Designing a minibinder for a RimJ/RimL family protein N-acetyltransferase from Micromonospora pattaloongensis

Target sequence: MRRVTAERPPVEMVGNCVVVRHFSPADATRLHEAILESVEHLAPWMPWAGLEPVDLADREKLVADWCELWQAGKDFNFGVFENGRLVGGCGLHRRIGPGGLEIGYWTRAGDTGRGIAREAVRCLVTGAFSMSNIAILEVHHDVANIASGRIPERLGFTFVEEREDGAVAPAEIGVERVWRLHRRDWDAVGPRS

Starting binder: MEELLETFKKALKKVERRAEKSEELYEKLLKFLEEYEELEEETDDEEERKIFYFFFYDFNFPR

Computed backbone of the complex, before any changes:
């Protein structure tokens, strides 16, 4: 039973090549453009992408809903920016129970293969573990999504299991891999070299 | 529409399983289901498509 507003991560985190920050209403246009450019790239893995296009007003509503959830401490969505340009998105999600957050991420078409998602996730790990009640982070991805699995692997997450999950997006097989990182393991290693 | 509804049902089962572990996700799911059940028979296909869009985005993005 919850009686208190949940803790929030930092609104902005500066990485090596990117800034990872809270989506605000002013970002709706940037998000709109990035998604529309990326539909073909995202559609195999993201069921909503197959329903594009939606209009800017729908994007504005999406961002407004995210701001509400952020304020309530219930869900945390970030833009990934390189020199002020939106190059991806990521999030910390309350989906795995108390003390845990699930990490999600995507990269804008044309900006893949440059370590953007890995640096964004590194920022999120640091930000999440600044929250005193968070001890566990997880990444979940369909086994067919090989590229997504490389991020937790290279950041030192432990592979936990494969499990039936059900295929929803067109390229999914319906078996997911689960990767986990404990706070104590991150604190013991310190910043990645 | 039939294909979209099938995809929605699969996604709903995934969200229901995950909501067993997360009060935040459960509250979000209940709110969606209440809004969805209030849709009138006359809701056009475009409105319904957008409702599914927000469901998929809010519950499965990103992967």
């Amino acid at each position: 039973m919850r009686r208190v507003t949940a803790e929030r991560p930092p609104v902005e985190m500066v990485g090596n090549c990117v800034v990872v920050r809270h989506f605000s209403p002013a970002d709706a246009t940037r998000l709109h453009e990035a998604i529309l450019e990326s539909v073909e790239h995202l559609a195999p893995w993201m069921p909503w992408a197959g329903l594009e296009p939606v209009d800017l007003a729908d994007r504005e509503k999406l961002v407004a809903d995210w701001c509400e959830l952020w304020q309530a401490g219930k869900d945390f969505n970030f833009g990934v920016f390189e020199n002020g340009r939106l190059v991806g998105g990521c999030g910390l999600h309350r989906r795995i129970g108390p003390g845990g957050l699930e990490i999600g991420y995507w990269t804008r078409a044309g900006d893949t293969g440059r370590g953007i998602a890995r640096e964004a996730v590194r920022c999120l790990v640091t930000g999440a573990f600044s929250m005193s009640n968070i001890a566990i982070l997880e990444v979940h991805h369909d086994v067919a999504n090989i590229a997504s699995g490389r991020i937790p692997e290279r950041l030192g997450f432990t592979f936990v299991e494969e499990r039936e999950d059900g295929a929803v997006a067109p390229a999914e097989i319906g078996v997911e891999r689960v990767w986990r990182l404990h706070r104590r393991d991150w604190d013991a290693v310190g910043p990645r070299s | 529409m039939e294909e979209l509804l099938e995809t929605f049902k699969k996604a709903l089962k995934k969200v229901e399983r995950r909501a067993e572990k997360s009060e935040e996700l459960y509250e979000k799911l209940l709110k969606f289901l209440e809004e969805y059940e209030e849709l009138e028979e006359e809701t056009d296909d475009e409105e319904e498509r957008k409702i599914f869009y927000f469901f998929f985005y809010d519950f499965n993005f990103p992967r």

All structures and binding outcomes here come from prediction rather than experiment.

1. Q: What do the binder substitutions T7I, R17N, K21N and Y57V do? Thr7 grazes target Val168, Arg17 salt-bridges Asp165, Lys21 makes a backbone hydrogen bond to Gly97, and Tyr57, in binder helix 3, packs against Ile35, Trp48, Leu62 and Trp66. A: The set is predicted to be neutral, so the starting binder remains the parent sequence. Asn17 loses the salt bridge and Val57 reaches only target Trp48 and Leu62. Removing Lys21's charge near target Arg163 may compensate.

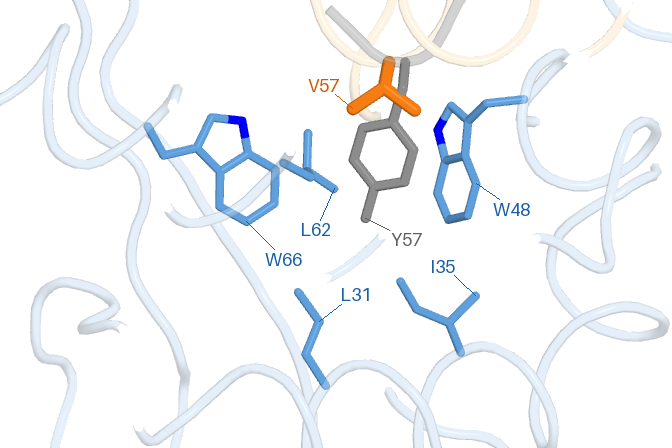
Y57V, old side chain gray and new orange, with target Ile35, Trp48, Leu62 and Trp66 in blue. Dashes in these pictures mark polar contacts in a single prediction; the text follows the consensus of the predictions, so the two can differ.

2. Q: How about L4K, T7E, L25F and F56L? Binder Leu4 rests on target Leu51, Thr7 skims Val168, Leu25 brushes Arg94 and Arg95, and Phe56 covers Pro47, Trp48 and Leu51. A: Predicted binding is weaker. Leu56 keeps the same partners and Phe25 settles against target Arg95. Placing charged Lys4 and Glu7 beside nonpolar residues may be costly, but no substitution is isolated.

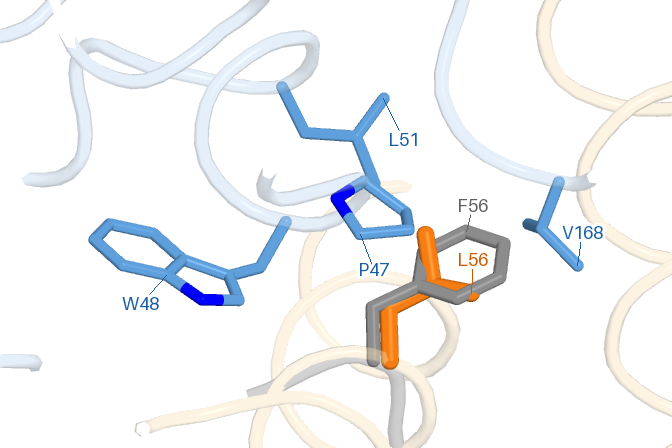
F56L with target Pro47, Trp48 and Leu51.

3. Q: What does F61Y do alone? Phe61, in the binder's tail, lightly touches target Met46, Trp48 and Arg95. A: It is predicted to be neutral and is not kept. Tyr61 also makes only glancing contacts, and its hydroxyl finds no steady partner.

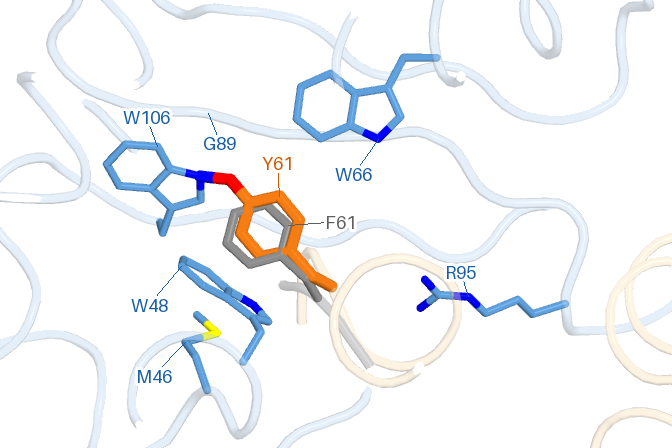
F61Y with target Met46, Trp48 and Arg95.

4. Q: What follows from R17S, E24Q, L25Y and P62E? Binder Arg17 pairs with target Asp165, Glu24 lies against Lys74 and Arg94, Leu25 grazes Arg94 and Arg95, and Pro62 rests on Met46. A: The variant comes out behind in the prediction. Ser17 disengages, and neighboring Arg18 loses its salt bridges to target Asp165 and Glu176. The other three keep or add packing, so lost charge pairing is a plausible cause.

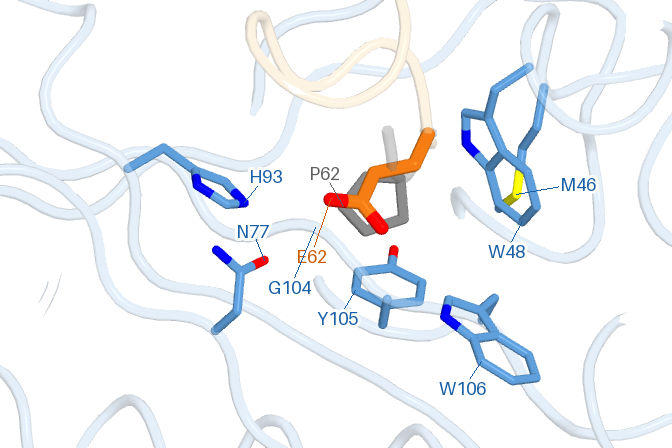
P62E with target Met46, Trp48 and His93.

5. Q: What about Y57M, where the binder's tyrosine meets target Ile35, Trp48, Leu62 and Trp66? A: Predicted binding is stronger, and this becomes the parent sequence. Met57 gives up target Ile35 but holds the other three. Its flexible, nonpolar chain may fit among them more easily than tyrosine while reaching farther than valine.

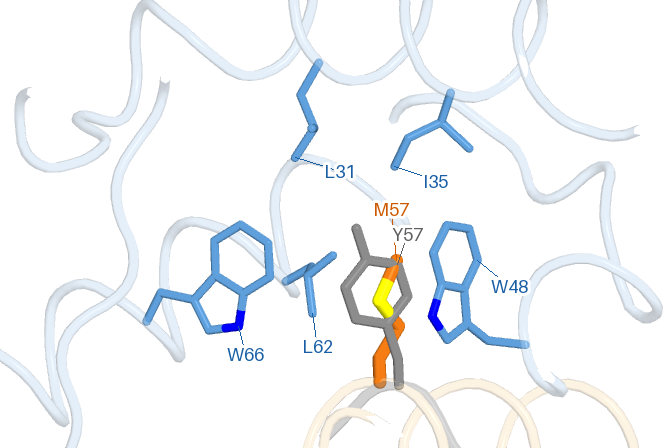
Y57M with target Ile35, Trp48, Leu62 and Trp66.

6. Q: How do L4A, E24D, K50I and F56L fare? Binder Leu4 touches target Leu51, Glu24 touches Arg94, Lys50 salt-bridges Asp55 and Asp58, and Phe56 covers Pro47, Trp48 and Leu51. A: They come out level in the prediction, and the parent stays. Ile50 trades its salt bridges for packing against target Val54 and Asp58, perhaps an even exchange. Ala4 and Leu56 keep their partners, while Asp24's contact fades.

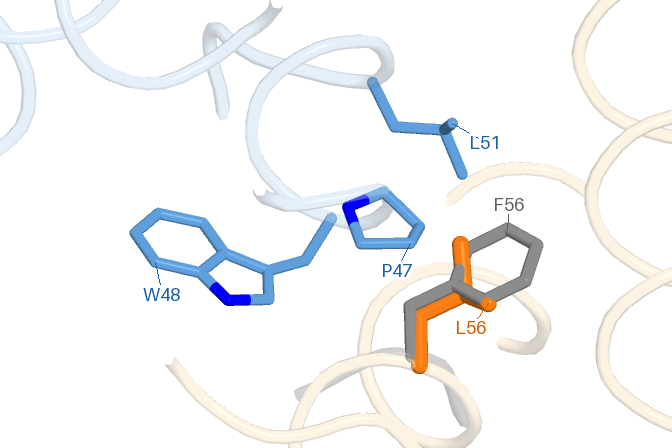
F56L with target Pro47, Trp48 and Leu51.

7. Q: What happens with R49K? Arg49, in binder helix 3, leans on target Leu51 and hydrogen-bonds to the backbone of Leu51 and Pro53. A: Predicted binding is essentially unchanged, and the parent stands. Lys49 keeps the packing without the hydrogen bonds, suggesting that they contribute little.

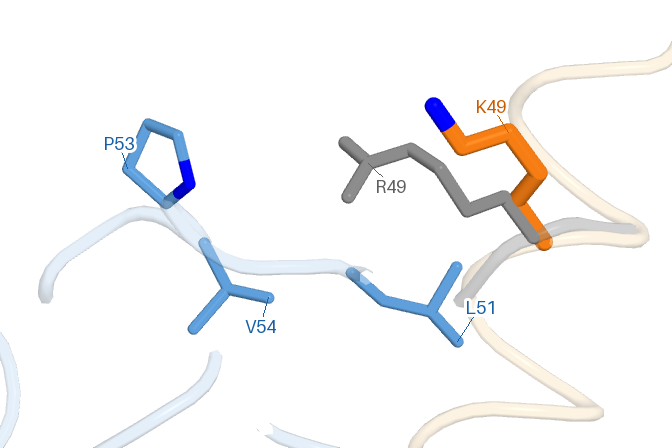
R49K with target Leu51, Pro53 and Val54.

8. Q: What is the effect of Y53N? Tyr53, in binder helix 3, packs against target Trp48, Leu51, Glu52 and Val54 and hydrogen-bonds to Glu52 and Arg59. A: It is predicted to be deleterious. Asn53 still bonds to target Glu52 and adds a bond to the Trp48 backbone, but loses Arg59 and some packing. A small amide probably cannot replace the ring's broad surface.

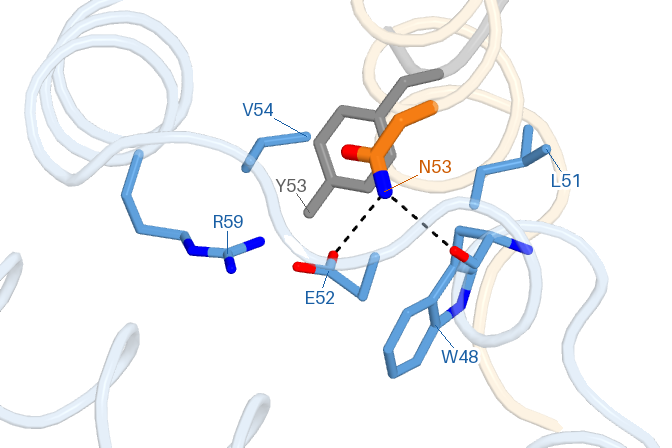
Y53N with target Trp48, Leu51, Glu52, Val54 and Arg59.

9. Q: And Y53I, replacing that same tyrosine with its packing and its bonds to target Glu52 and Arg59? A: Predicted binding is much weaker. Ile53 packs against target Trp48, Leu51 and Val54 but makes no hydrogen bonds. Together with round 8, this suggests the site wants both bulk and a polar tip.

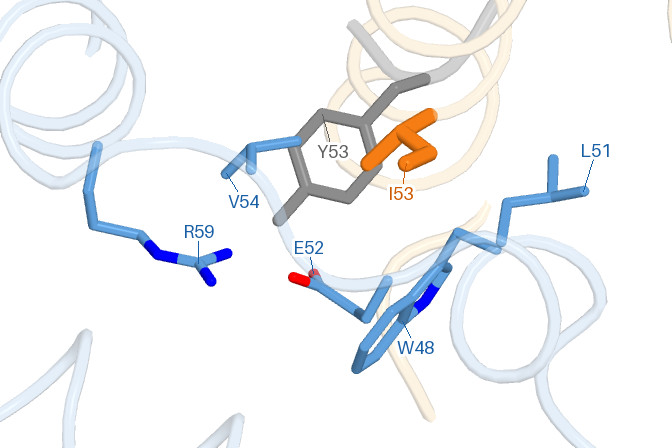
Y53I with target Trp48, Leu51, Glu52, Val54 and Arg59.

10. Q: What comes of R49K, F56T, N60L and F61Y together? Binder Arg49 bonds to the backbone of target Leu51 and Pro53, Phe56 covers Pro47, Trp48 and Leu51, Asn60 hydrogen-bonds to His93, and Phe61 now touches Pro47. A: The variant comes out ahead in the prediction, and all four enter the parent sequence. Lys49 makes only light contact, Thr56 retains target Trp48 and Leu51, and Leu60 takes over Pro47. Tyr61 nestles among Trp48, Trp66, Asn77 and Trp106, hydrogen-bonding to Trp106, while binder Pro62's backbone bonds to target Trp48. R49K and F61Y were each neutral alone, so the gain may come from the combination reseating the tail.

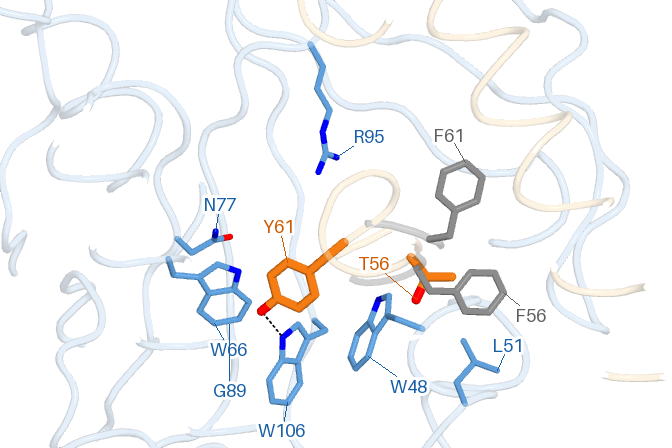
F61Y and F56T, with the old binder laid onto the new pose, beside target Trp48, Leu51, Trp66 and Trp106.

11. Q: How does the binder respond to R17H, F59G, P62T and R63L? Arg17 contacts target Glu164 and Asp165, Phe59 skims Arg95, and Pro62 packs against His93, Gly104 and Tyr105. Arg63 salt-bridges Glu102, Asp165 and Glu176 and hydrogen-bonds to His140. A: The set is predicted to be strongly deleterious. The binder shifts, and His17, Thr62 and Leu63 have no steady partners. Leucine cannot pair with the acidic cluster, which likely helps unmoor the tail, though the blame may be shared.

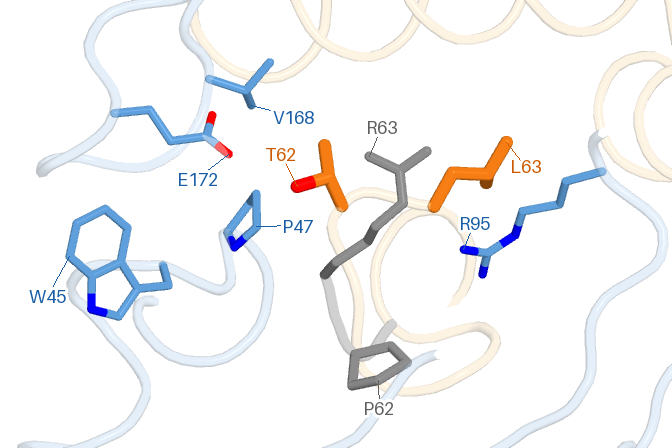
R63L and P62T, with the old binder laid onto the new pose, beside target Trp45, Pro47, Arg95 and Val168.

12. Q: What about R17P, S22D, L60M and Y61M? Binder Arg17 meets target Glu164 and Asp165, Ser22 brushes Arg95, Leu60 rests on Pro47, and Tyr61 sits among Asn77 and three tryptophans. A: This variant falls far behind in the prediction. Asp22 touches the target only lightly and Met60 adds Val168. Met61 keeps the tryptophans but loses target Asn77 and the Trp106 hydrogen bond, while Pro17 disengages and may distort binder helix 1. Either could explain the drop.

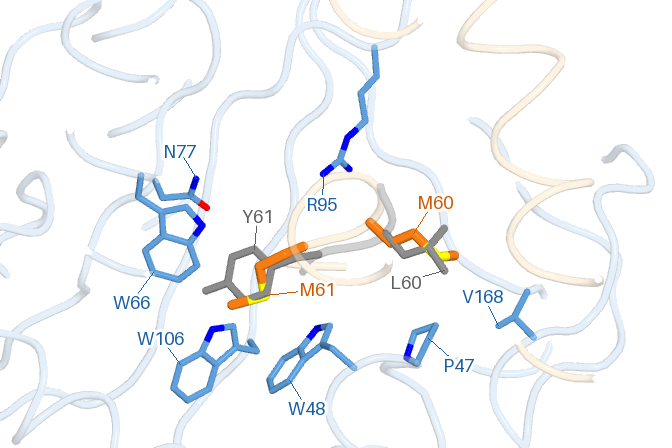
Y61M and L60M with target Pro47, Trp48, Trp66, Trp106 and Val168.

13. Q: What do L4A, K28V, F54A and P62G change? Binder Leu4 grazes target Leu51, Lys28 has no steady partner, Phe54 lies on Asp58, Lys61 and Leu62, and Pro62 contacts Trp48, His93, Gly104 and Tyr105. A: Predicted binding is weaker. Little changes at positions 4 and 28, but Ala54 no longer reaches the target and Gly62 only brushes it. Lost packing and a floppier tail are the likely costs.

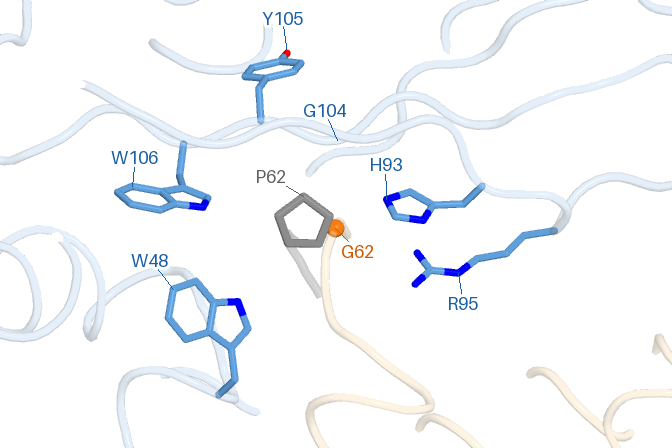
P62G with target Trp48, His93, Gly104 and Tyr105.

14. Q: How do R18A, K49S, K50E and Y61S fare? Binder Arg18 pairs with target Asp165, Lys49 skims Leu51 through Pro53, Lys50 pairs with Asp55 and Asp58, and Tyr61 occupies the tryptophan pocket. A: Predicted binding is far weaker, with no reliable placement from which to read contacts. Chemistry suggests that Glu50 would repel the target's aspartates, Ala18 would forfeit a salt bridge, and Ser61 would leave the pocket largely empty.

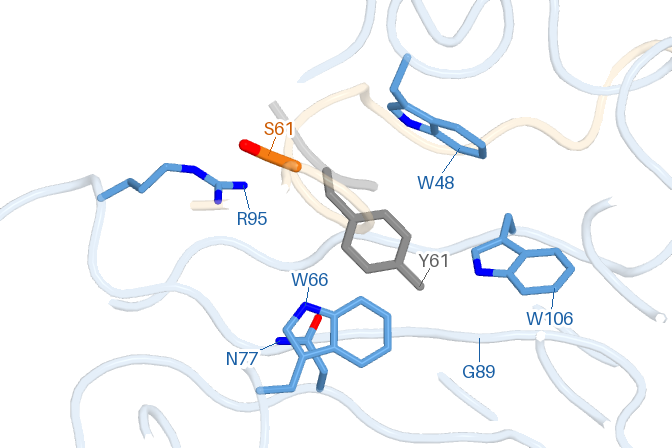
Y61S with target Trp48, Trp66, Asn77 and Trp106.

15. Q: What does Y61L do alone? Binder Tyr61 packs against target Trp48, Trp66, Asn77 and Trp106 and hydrogen-bonds to Trp106. A: It is predicted to be strongly deleterious. Leu61 keeps target Trp48 and Trp66 but loses Asn77 and Trp106, and binder Pro62's backbone bond to Trp48 disappears. Leucine seems to lack both the reach and the polar tip this pocket suits.

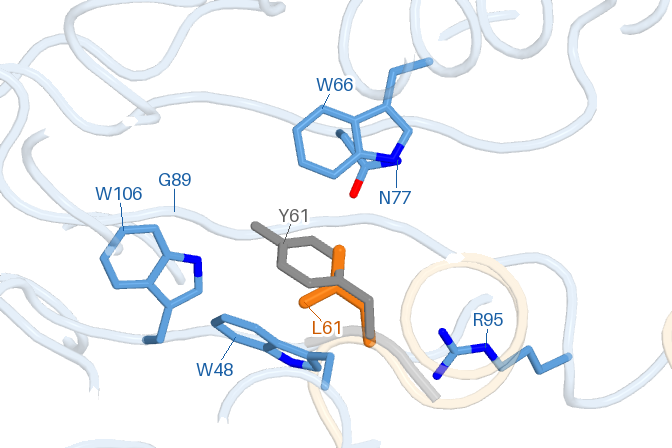
Y61L with target Trp48, Trp66, Asn77 and Trp106.

The best design is that of round 10, carrying R49K, F56T, Y57M, N60L and F61Y. It comes out far ahead of the start, with a confidently predicted interface.

Final binder: MEELLETFKKALKKVERRAEKSEELYEKLLKFLEEYEELEEETDDEEEKKIFYFFTMDFLYPR

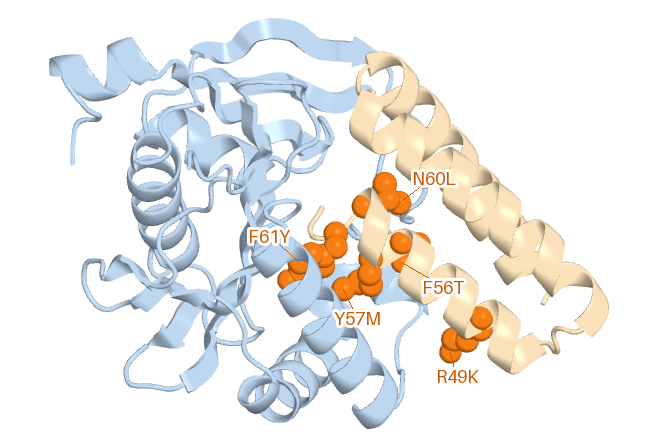
The final complex, target pale blue and binder pale orange, with side chains that differ from the start as orange spheres.

The predictions favor a binder anchored by helix 3 and the tail. Single substitutions give the clearest guidance: Tyr53 for packing plus hydrogen bonds to target Glu52 and Arg59, flexible Met57 against Trp48, Leu62 and Trp66, and Tyr61 reaching Trp106, seated there alongside binder Thr56 and Leu60.

Grouped substitutions suggest, less firmly, keeping a large nonpolar side chain at binder position 54, proline at 62, and arginines at 18 and 63 facing the target's acidic patch around Asp165. Positions 49 and 56 tolerate some variation. The predictions argue against smaller side chains at 53 and 61 and, more tentatively, against proline within helix 1 or negative charge at 50, opposite target Asp55 and Asp58.